Minibinder variants against a Bacillales minor capsid protein

The target is a minor capsid protein from Bacillales, or possibly one domain of it.

Target sequence: MTLDFMLKLNQLINSLDLYAPCKIGVLGEEESLSIMSMPGGEETVYFDGVRDKDYQVQVNAKSRNHNNCFNALTTIYQTLENLTDLPSDNGSYDFQGITTQSLPSLVMQDEDGFFIYQLSISAKITIYEGVS

Starting 87-residue minibinder: NNVNGEEVTVRLRVDEENAFIEVEIRRPDGEVVVAFLMRLPLDFIRRNPEAHVRMVRRRLERYKDMLTPEVIEEGIREFRELVAELQ

A model of the two together, with the target as the first chain:
């Protein structure tokens, strides 16, 4: 059974109809949005092999227009901060909640004039035994 | 008591930030074992209480061999009381 949390998060972000589609992985060459899982975060393993994981996620926005980046990440932040549920399609996890680790901010400008902004979140999810 | 003569109860413990769900197993010889099942941040419970009730039920039902339906329902009832206090 495959953990589908990032797929569900990506689907939610794409439902917001932002300036570009969001993909799991690295940013594209042009106007783009992405989410990427990051290492770290606490994990509690219970006696039955069920795990609570602080799932670290980085949301990246790339655009030649600062406002596109900031507005998109702010919309994502506001949606996630108010999020009450994000259910799995395959039962691989239960959603507890999301906290913001860092608010939207500029990270860099690349040589082609694209600004890159970042939002960091931590999602507390319960992962069931046998999920990879 | 379950089939091994053990007395099994669901125990709810709460501090300022979390609810903890534990199973206490009292064996016929008097030995007591506590197993931790869940730690649930109170802030997340407040955001979606009914989803958390369903989550707790799912976790307790994984132990149907150990927990009778009566024990599971009592644990859920106690958790619903906590949920009501958090509102």
């Amino acid at each position: 059974m495959t953990l589908d949390f990032m797929l569900k998060l990506n689907q939610l972000i794409n439902s917001l109809d932002l300036y570009a589609p969001c993909k799991i992985g690295v940013l594209g060459e042009e106007e783009s949005l992405s989410i990427m899982s990051m290492p770290g975060g606490e994990e509690t393993v219970y006696f039955d092999g069920v795990r609570d994981k602080d799932y670290q996620v980085q949301v990246n926005a790339k655009s030649r227009n600062h406002n596109n980046c900031f507005n998109a990440l702010t919309t994502i932040y506001q949606t996630l901060e108010n999020l009450t549920d994000l259910p799995s399609d395959n039962g691989s996890y239960d959603f507890q909640g999301i906290t913001t680790q860092s608010l939207p901010s500029l990270v860099m400008q690349d040589e082609d004039g694209f600004f890159i902004y970042q939002l960091s979140i931590s999602a507390k999810i319960t992962i069931y035994e046998g999920v990879s | 008591n379950n089939v091994n003569g053990e007395e099994v109860t669901v125990r709810l413990r709460v501090d300022e930030e979390n609810a903890f769900i534990e199973v206490e197993i009292r064996r016929p010889d008097g030995e007591v074992v506590v197993a931790f099942l869940m730690r649930l941040p109170l802030d997340f419970i407040r955001r979606n209480p009914e989803a958390h009730v369903r989550m707790v039920r799912r976790r307790l039902e994984r132990y149907k061999d150990m927990l009778t339906p009566e024990v599971i329902e009592e644990g859920i009832r106690e958790f619903r009381e906590l949920v009501a206090e958090l509102q």

The site consists mainly of strands and loops. It includes a patch around target Tyr46, Phe47, Asp48 and Val50, the loop at Thr84 and Asp85, the stretch from Asp94 to Thr99, and the strand residues Lys124 and Tyr128. The binder faces it with strand 3, helices 1 and 2, and the loop between those helices.

All structures and binding outcomes here are computed by a model rather than measured. Each round makes replacements in the working design, the best variant so far, and is compared with it.

1. With Met38Leu + Ala51Arg, predicted binding weakens. Leu38 on strand 3 only grazes the target, as methionine does, while Arg51 on helix 2 turns a marginal contact with target Asp85 into a salt bridge. Binder Arg39 also gains a bridge to target Glu42. These contacts do not explain the decline, and the starting design stays.

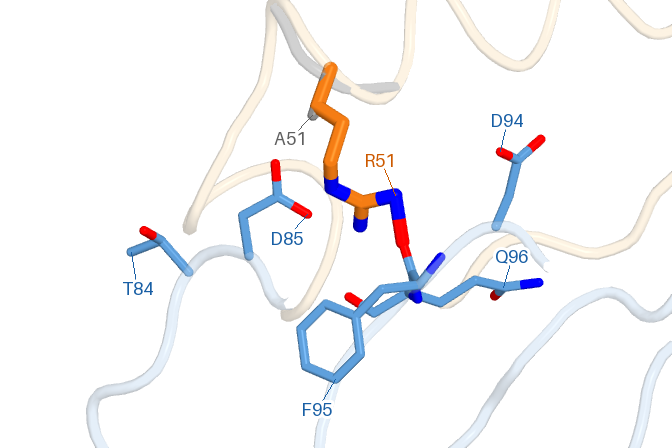
Ala51Arg near target Thr84, Asp85 and Gln96, with the old side chain gray, the new one orange and target residues blue. Dashes in these pictures mark polar contacts in a single prediction; the text follows the consensus of the predictions, so the two can differ.

2. Relative to the working design, Phe44Asn makes a poorer predicted binder and is dropped. Phe44 on helix 1 lies against target Gln96, Gly97, Ile98, Thr99 and Lys124, whereas the variant cannot be placed reliably. A small polar amide probably cannot cover the surface that the ring does.

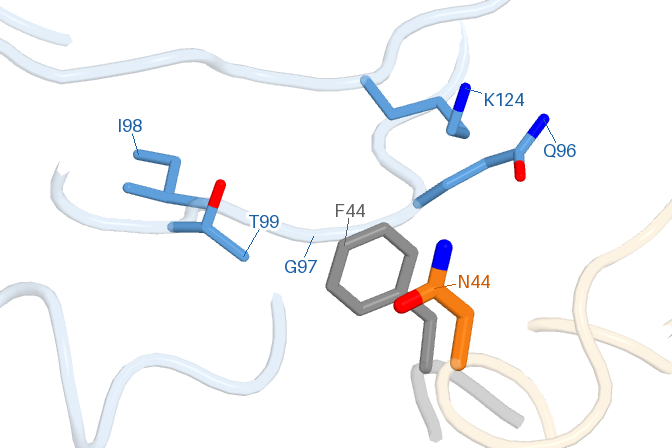
Phe44Asn beside target Gln96 to Thr99 and Lys124.

3. The change is Arg39Lys + Arg62Glu, and the predicted hold is tighter. Lys39 on strand 3 keeps the backbone hydrogen bond to target Tyr46 without arginine's close approach to the positive target Lys124. Glu62 on helix 2 gives up packing against target Tyr128 and sits near the like-charged target Asp48. Binder Arg58 takes over from Arg59 against target Tyr128 and bonds to the backbone of target Gly91. Reduced repulsion at position 39 may help, but neither replacement is isolated. Both carry forward.

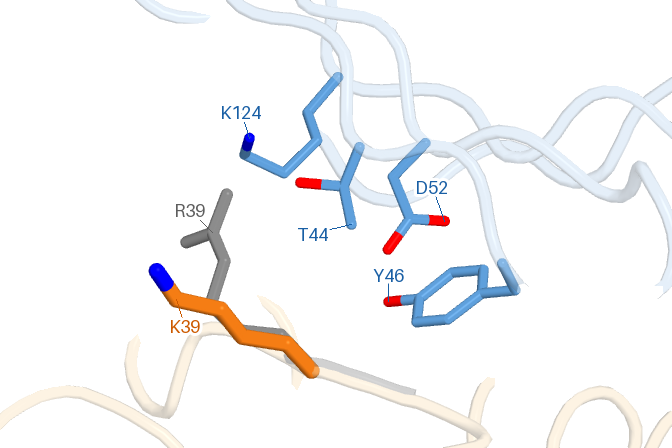
Arg39Lys beside target Tyr46, Asp52 and Lys124.

4. With Arg58Ile, modelled binding weakens sharply. Arg58 on helix 2 pairs with target Asp94 and contacts target Gly91 and Tyr128, while the variant has no dependable binding orientation. Losing the long, positive side chain is the likely cost, and arginine stays.

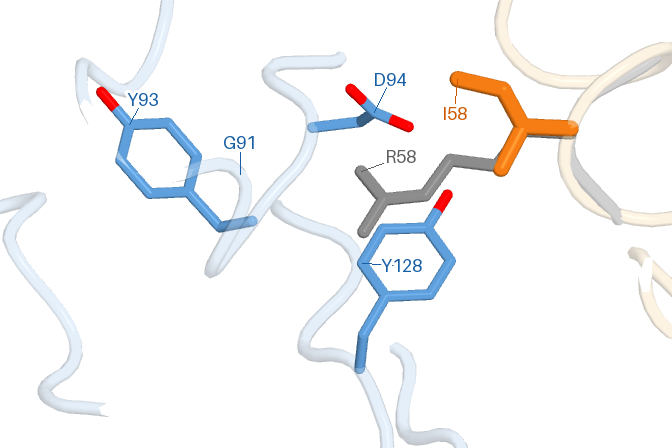
Arg58Ile overlaid on the earlier pose, beside target Gly91, Asp94 and Tyr128.

5. Compared with the working design, Arg47Glu gives a far poorer predicted binder and is discarded. Arg47 on helix 1 hydrogen-bonds to the backbone of target Glu81 and Ile98. The variant's placement is uncertain, plausibly because glutamate cannot donate hydrogen bonds to carbonyl oxygens.

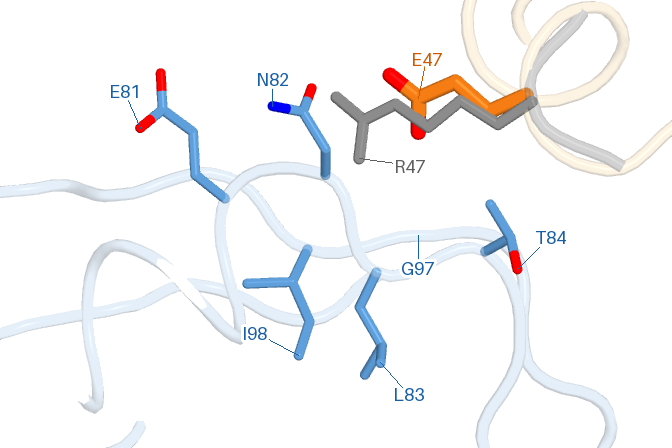
Arg47Glu overlaid on the earlier pose, beside target Glu81 and Ile98.

6. For Arg47Lys + Arg59Phe, the expected hold is much looser, and neither is kept. Lysine retains the charge at position 47 but has fewer hydrogen-bond donors to offer the target backbone. Phenylalanine cannot reproduce the salt bridge from Arg59, on helix 2, to target Asp48. No convincing complex emerges, and either replacement could be responsible.

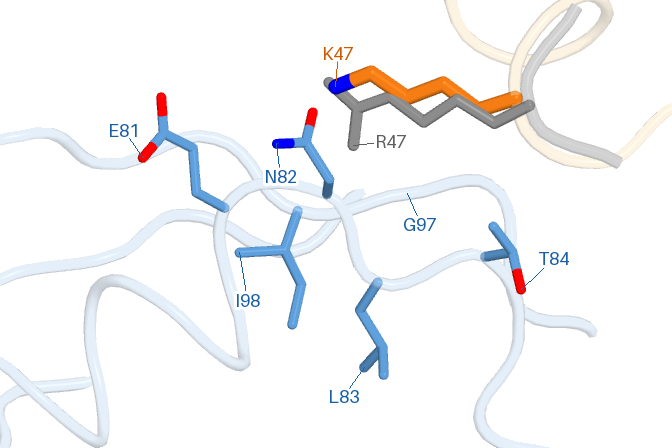
Arg47Lys overlaid on the earlier pose, beside target Glu81 and Ile98.

7. With Leu37Lys + Phe44Trp, predicted binding falls steeply, and the pair is dropped. Leu37 on strand 3 rests on target Phe47, a nonpolar partner that may not suit lysine. Tryptophan may be too bulky for the space binder Phe44 fills. The modelled complex is unreliable, and the two effects cannot be separated.

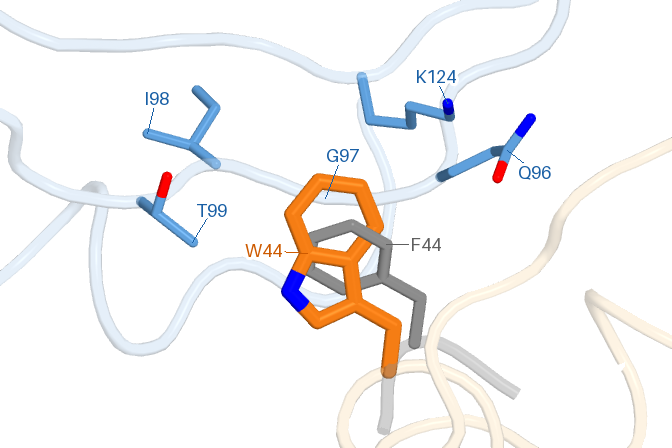
Phe44Trp beside target Gln96 to Thr99 and Lys124.

8. Relative to the working design, Asn48Asp makes a much poorer predicted binder. The binder's loop residue Asn48 touches target Thr84 and hydrogen-bonds to its backbone, but the variant finds no clear fit. Aspartate has nearly the same shape, which suggests that the lost amide donor or the added charge matters. Asparagine stays.

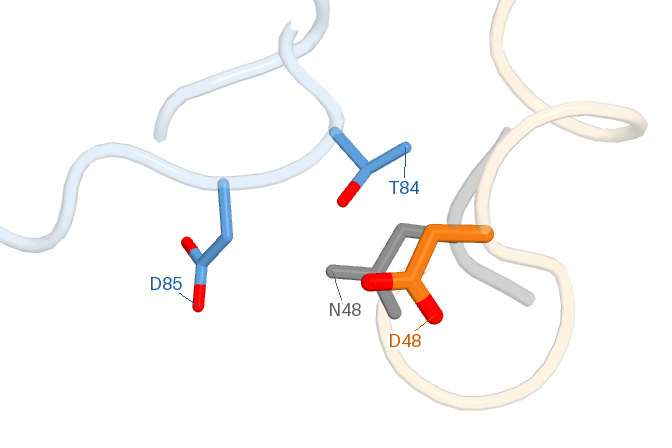
Asn48Asp beside target Thr84 and Asp85.

9. The change is Arg59Met, and the computed hold is far looser. Binder Arg59 bridges to target Asp48 and leans on target Val50, whereas the variant cannot be positioned with confidence. Methionine could supply packing but no charge, so the salt bridge probably matters. Arginine is retained.

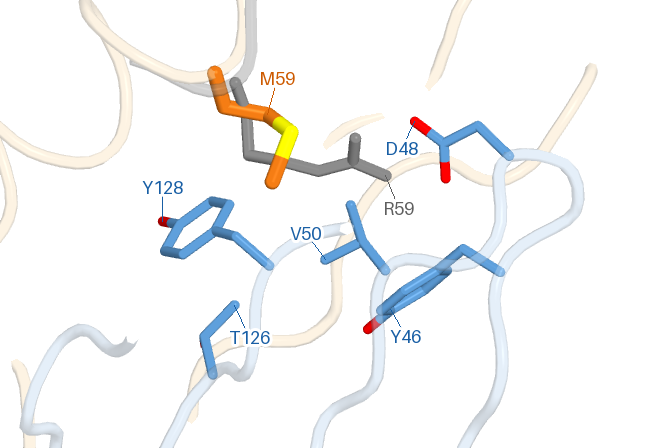
Arg59Met overlaid on the earlier pose, beside target Asp48, Val50 and Tyr128.

10. With Phe36Gln, predicted binding improves. Phe36 on strand 3 only brushes target Tyr46 and Phe47, while glutamine settles against Tyr46. Its slimmer, flexible side chain may reach the tyrosine more easily than a rigid ring can. Gln36 joins the working design.

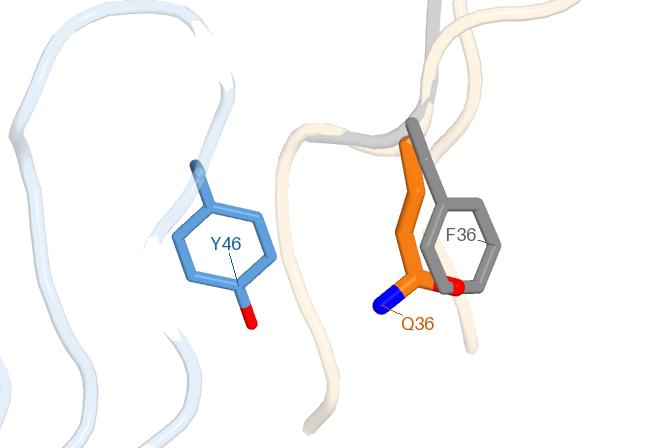
Phe36Gln beside target Tyr46.

11. Against the working design, Phe44Arg + Asn48Asp yields a far poorer predicted binder and is set aside. The pair removes both the ring covering target Gln96 to Thr99 and the amide bonded to target Thr84, leaving no trustworthy arrangement. Round 8 suggests that Asn48Asp alone could account for a loss this large.

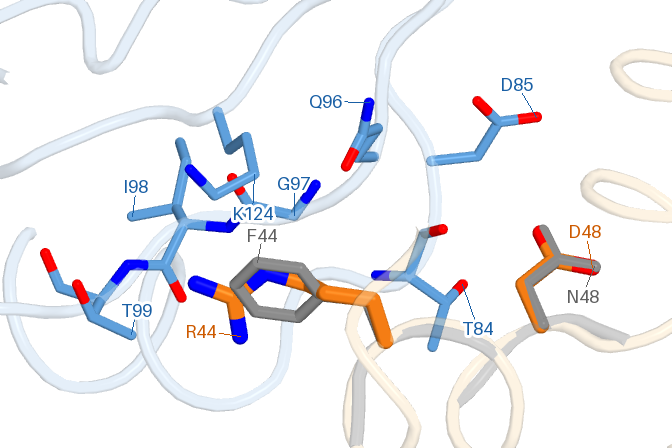
Phe44Arg + Asn48Asp overlaid on the earlier pose, beside target Thr84, Gln96 and Lys124.

12. For Leu37Val + Arg59Lys, the predicted hold is much looser, and neither carries forward. Both keep their chemical class but shorten the side chain, so valine may fall short of target Phe47 and lysine may pair less well with target Asp48. The variant's orientation is too uncertain to check either idea.

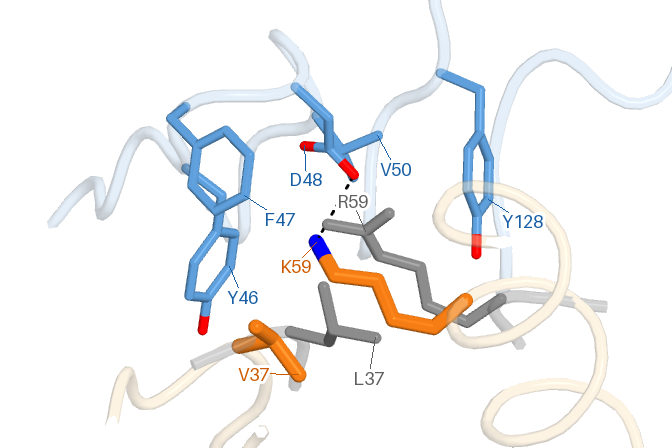
Leu37Val + Arg59Lys beside target Phe47, Asp48 and Val50.

13. With Glu62Arg + Tyr63Leu, modelled binding improves greatly. Restoring Arg62 turns a like-charge encounter with target Asp48 into a salt bridge, with packing against target Val50 and Tyr128. Next along helix 2, Leu63 keeps tyrosine's contact with target Phe47 but gives up those with Asp48. Binder Arg59 also regains target Tyr128. Arg62 lacks this bridge in the starting design, so removing the tyrosine may give it access to the carboxylate. Both replacements are kept.

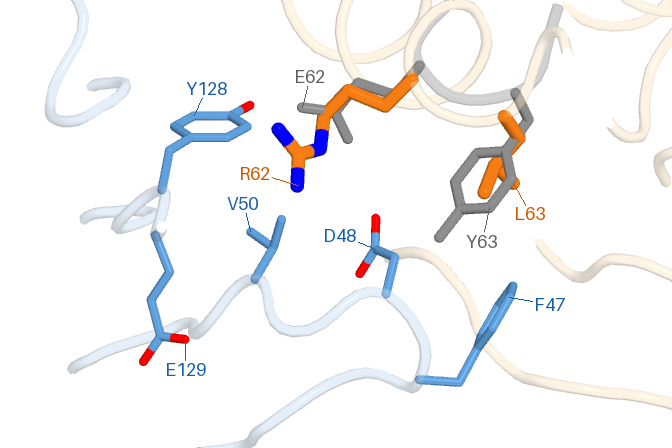
Glu62Arg + Tyr63Leu beside target Phe47, Asp48, Val50 and Tyr128.

14. Relative to the working design, Phe44Thr + Arg58Ile makes a far poorer predicted binder and is dropped. Of the ring's partners, Thr44 keeps only target Gln96. Ile58 still touches target Tyr128 but loses Asp94 and Gly91. Binder His52 leaves target Gln96, while binder Val23 gains target Phe47. The lost salt bridge probably contributes, in line with round 4.

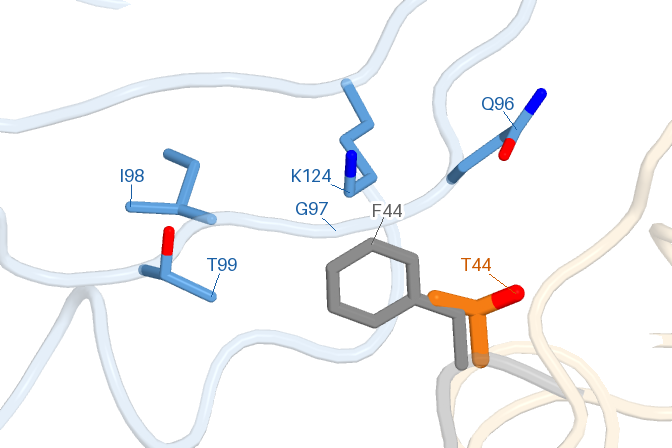
Phe44Thr beside target Gln96 to Thr99 and Lys124.

15. The change is Leu37Glu + Phe44Arg, and the expected hold is far looser. Glu37 loses the packing against target Phe47, and Arg44 trades the ring's broad contact for a place beside the like-charged target Lys124. Binder Ala35 and Pro41 lose their packing too. New contacts, including a bridge from binder Arg54 to target Asp85, apparently cannot compensate, and the pair is discarded.

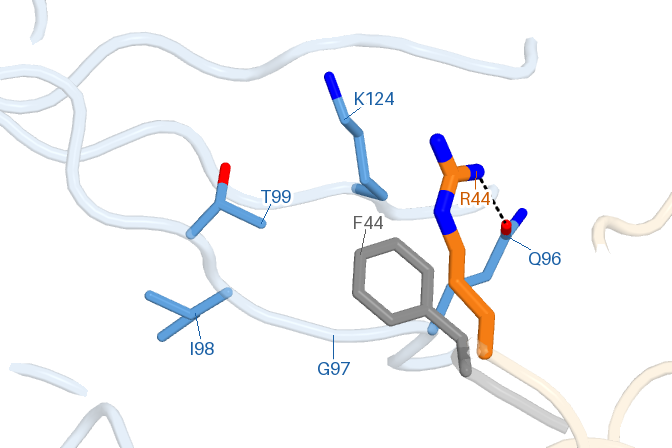
Phe44Arg beside target Gln96 to Thr99 and Lys124.

16. With Phe44Arg + Gly75Ser, predicted binding weakens, and neither is kept. Arg44 only skims target Gln96 and Thr99, and binder Pro41, Arg47 and His52 each lose a contact. Position 75 on helix 3 has no consistent target contact before or after, so the missing ring is the likelier cause, though it is not isolated.

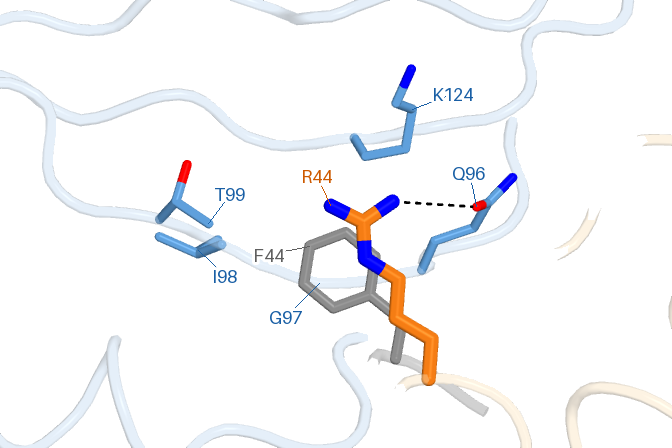
Phe44Arg beside target Gln96, Thr99 and Lys124.

17. Compared with the working design, Thr9Glu + Arg58Lys gives a roughly equivalent predicted binder and is not adopted. Position 9 on strand 1 makes no lasting target contact either way. Lys58 loses target Gly91 but keeps the Asp94 bridge and Tyr128 packing, suggesting that charge matters most here. Binder Leu37 shifts from target Phe47 to Asp48 as binder Met66 meets Phe47.

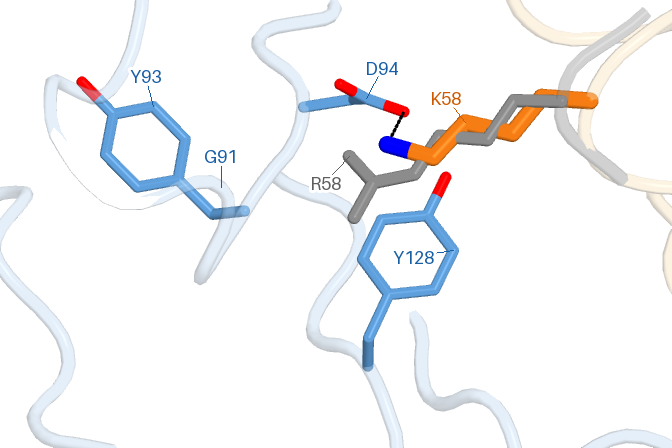
Arg58Lys beside target Gly91, Asp94 and Tyr128.

18. For Phe44Asn + His52Ser, the computed hold is much looser, and the working design stands. Asn44 touches and hydrogen-bonds to target Gln96 but misses the ring's other partners. Ser52 on helix 2 loses histidine's contact with the same glutamine, and binder Arg47 loses its bond to target Ile98. The two smaller side chains probably leave this strand poorly covered.

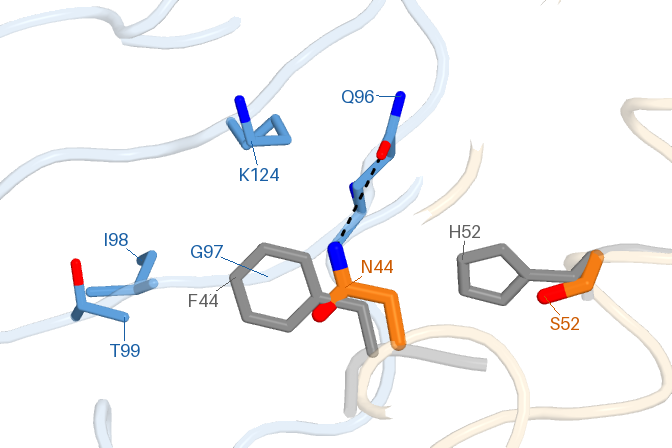
Phe44Asn + His52Ser beside target Gln96 to Thr99 and Lys124.

The best design overall comes from round 13. It differs from the start by Phe36Gln + Arg39Lys + Tyr63Leu and is predicted to bind far better, with a confidently modelled interface.

Final sequence: NNVNGEEVTVRLRVDEENAFIEVEIRRPDGEVVVAQLMKLPLDFIRRNPEAHVRMVRRRLERLKDMLTPEVIEEGIREFRELVAELQ

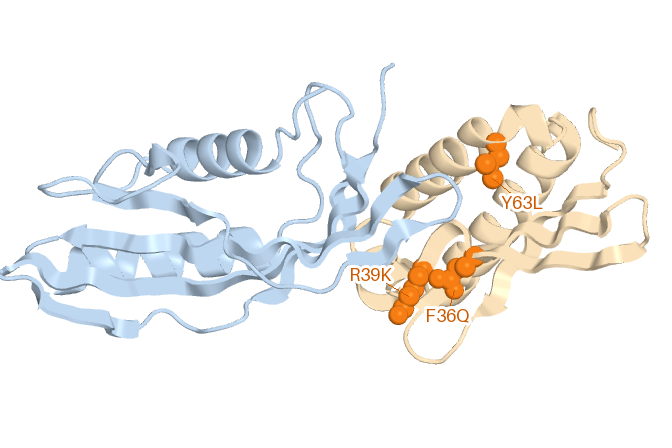
The final complex, with the target pale blue, the binder pale orange and side chains that differ from the start as orange spheres.

The predictions favor a binder with phenylalanine at position 44, spread over target Gln96 to Thr99, and with Arg47 and Asn48 hydrogen-bonding to the target backbone. On helix 2 they favor long, positive side chains: Arg58, or possibly lysine, for target Asp94, and Arg59 and Arg62 for target Asp48. Nonpolar Ala35, Leu37 and Leu63 suit target Phe47, while Gln36 and the backbone of Lys39 meet target Tyr46. The support for Lys39, Arg62 and Leu63 comes only from paired replacements.

The predictions argue against small polar or charged residues at binder position 44, acidic residues at 47 or 48, and loss of the positive charge at 58 or 59. Less directly, they also discourage a charge at 37 and a positive charge crowding target Lys124.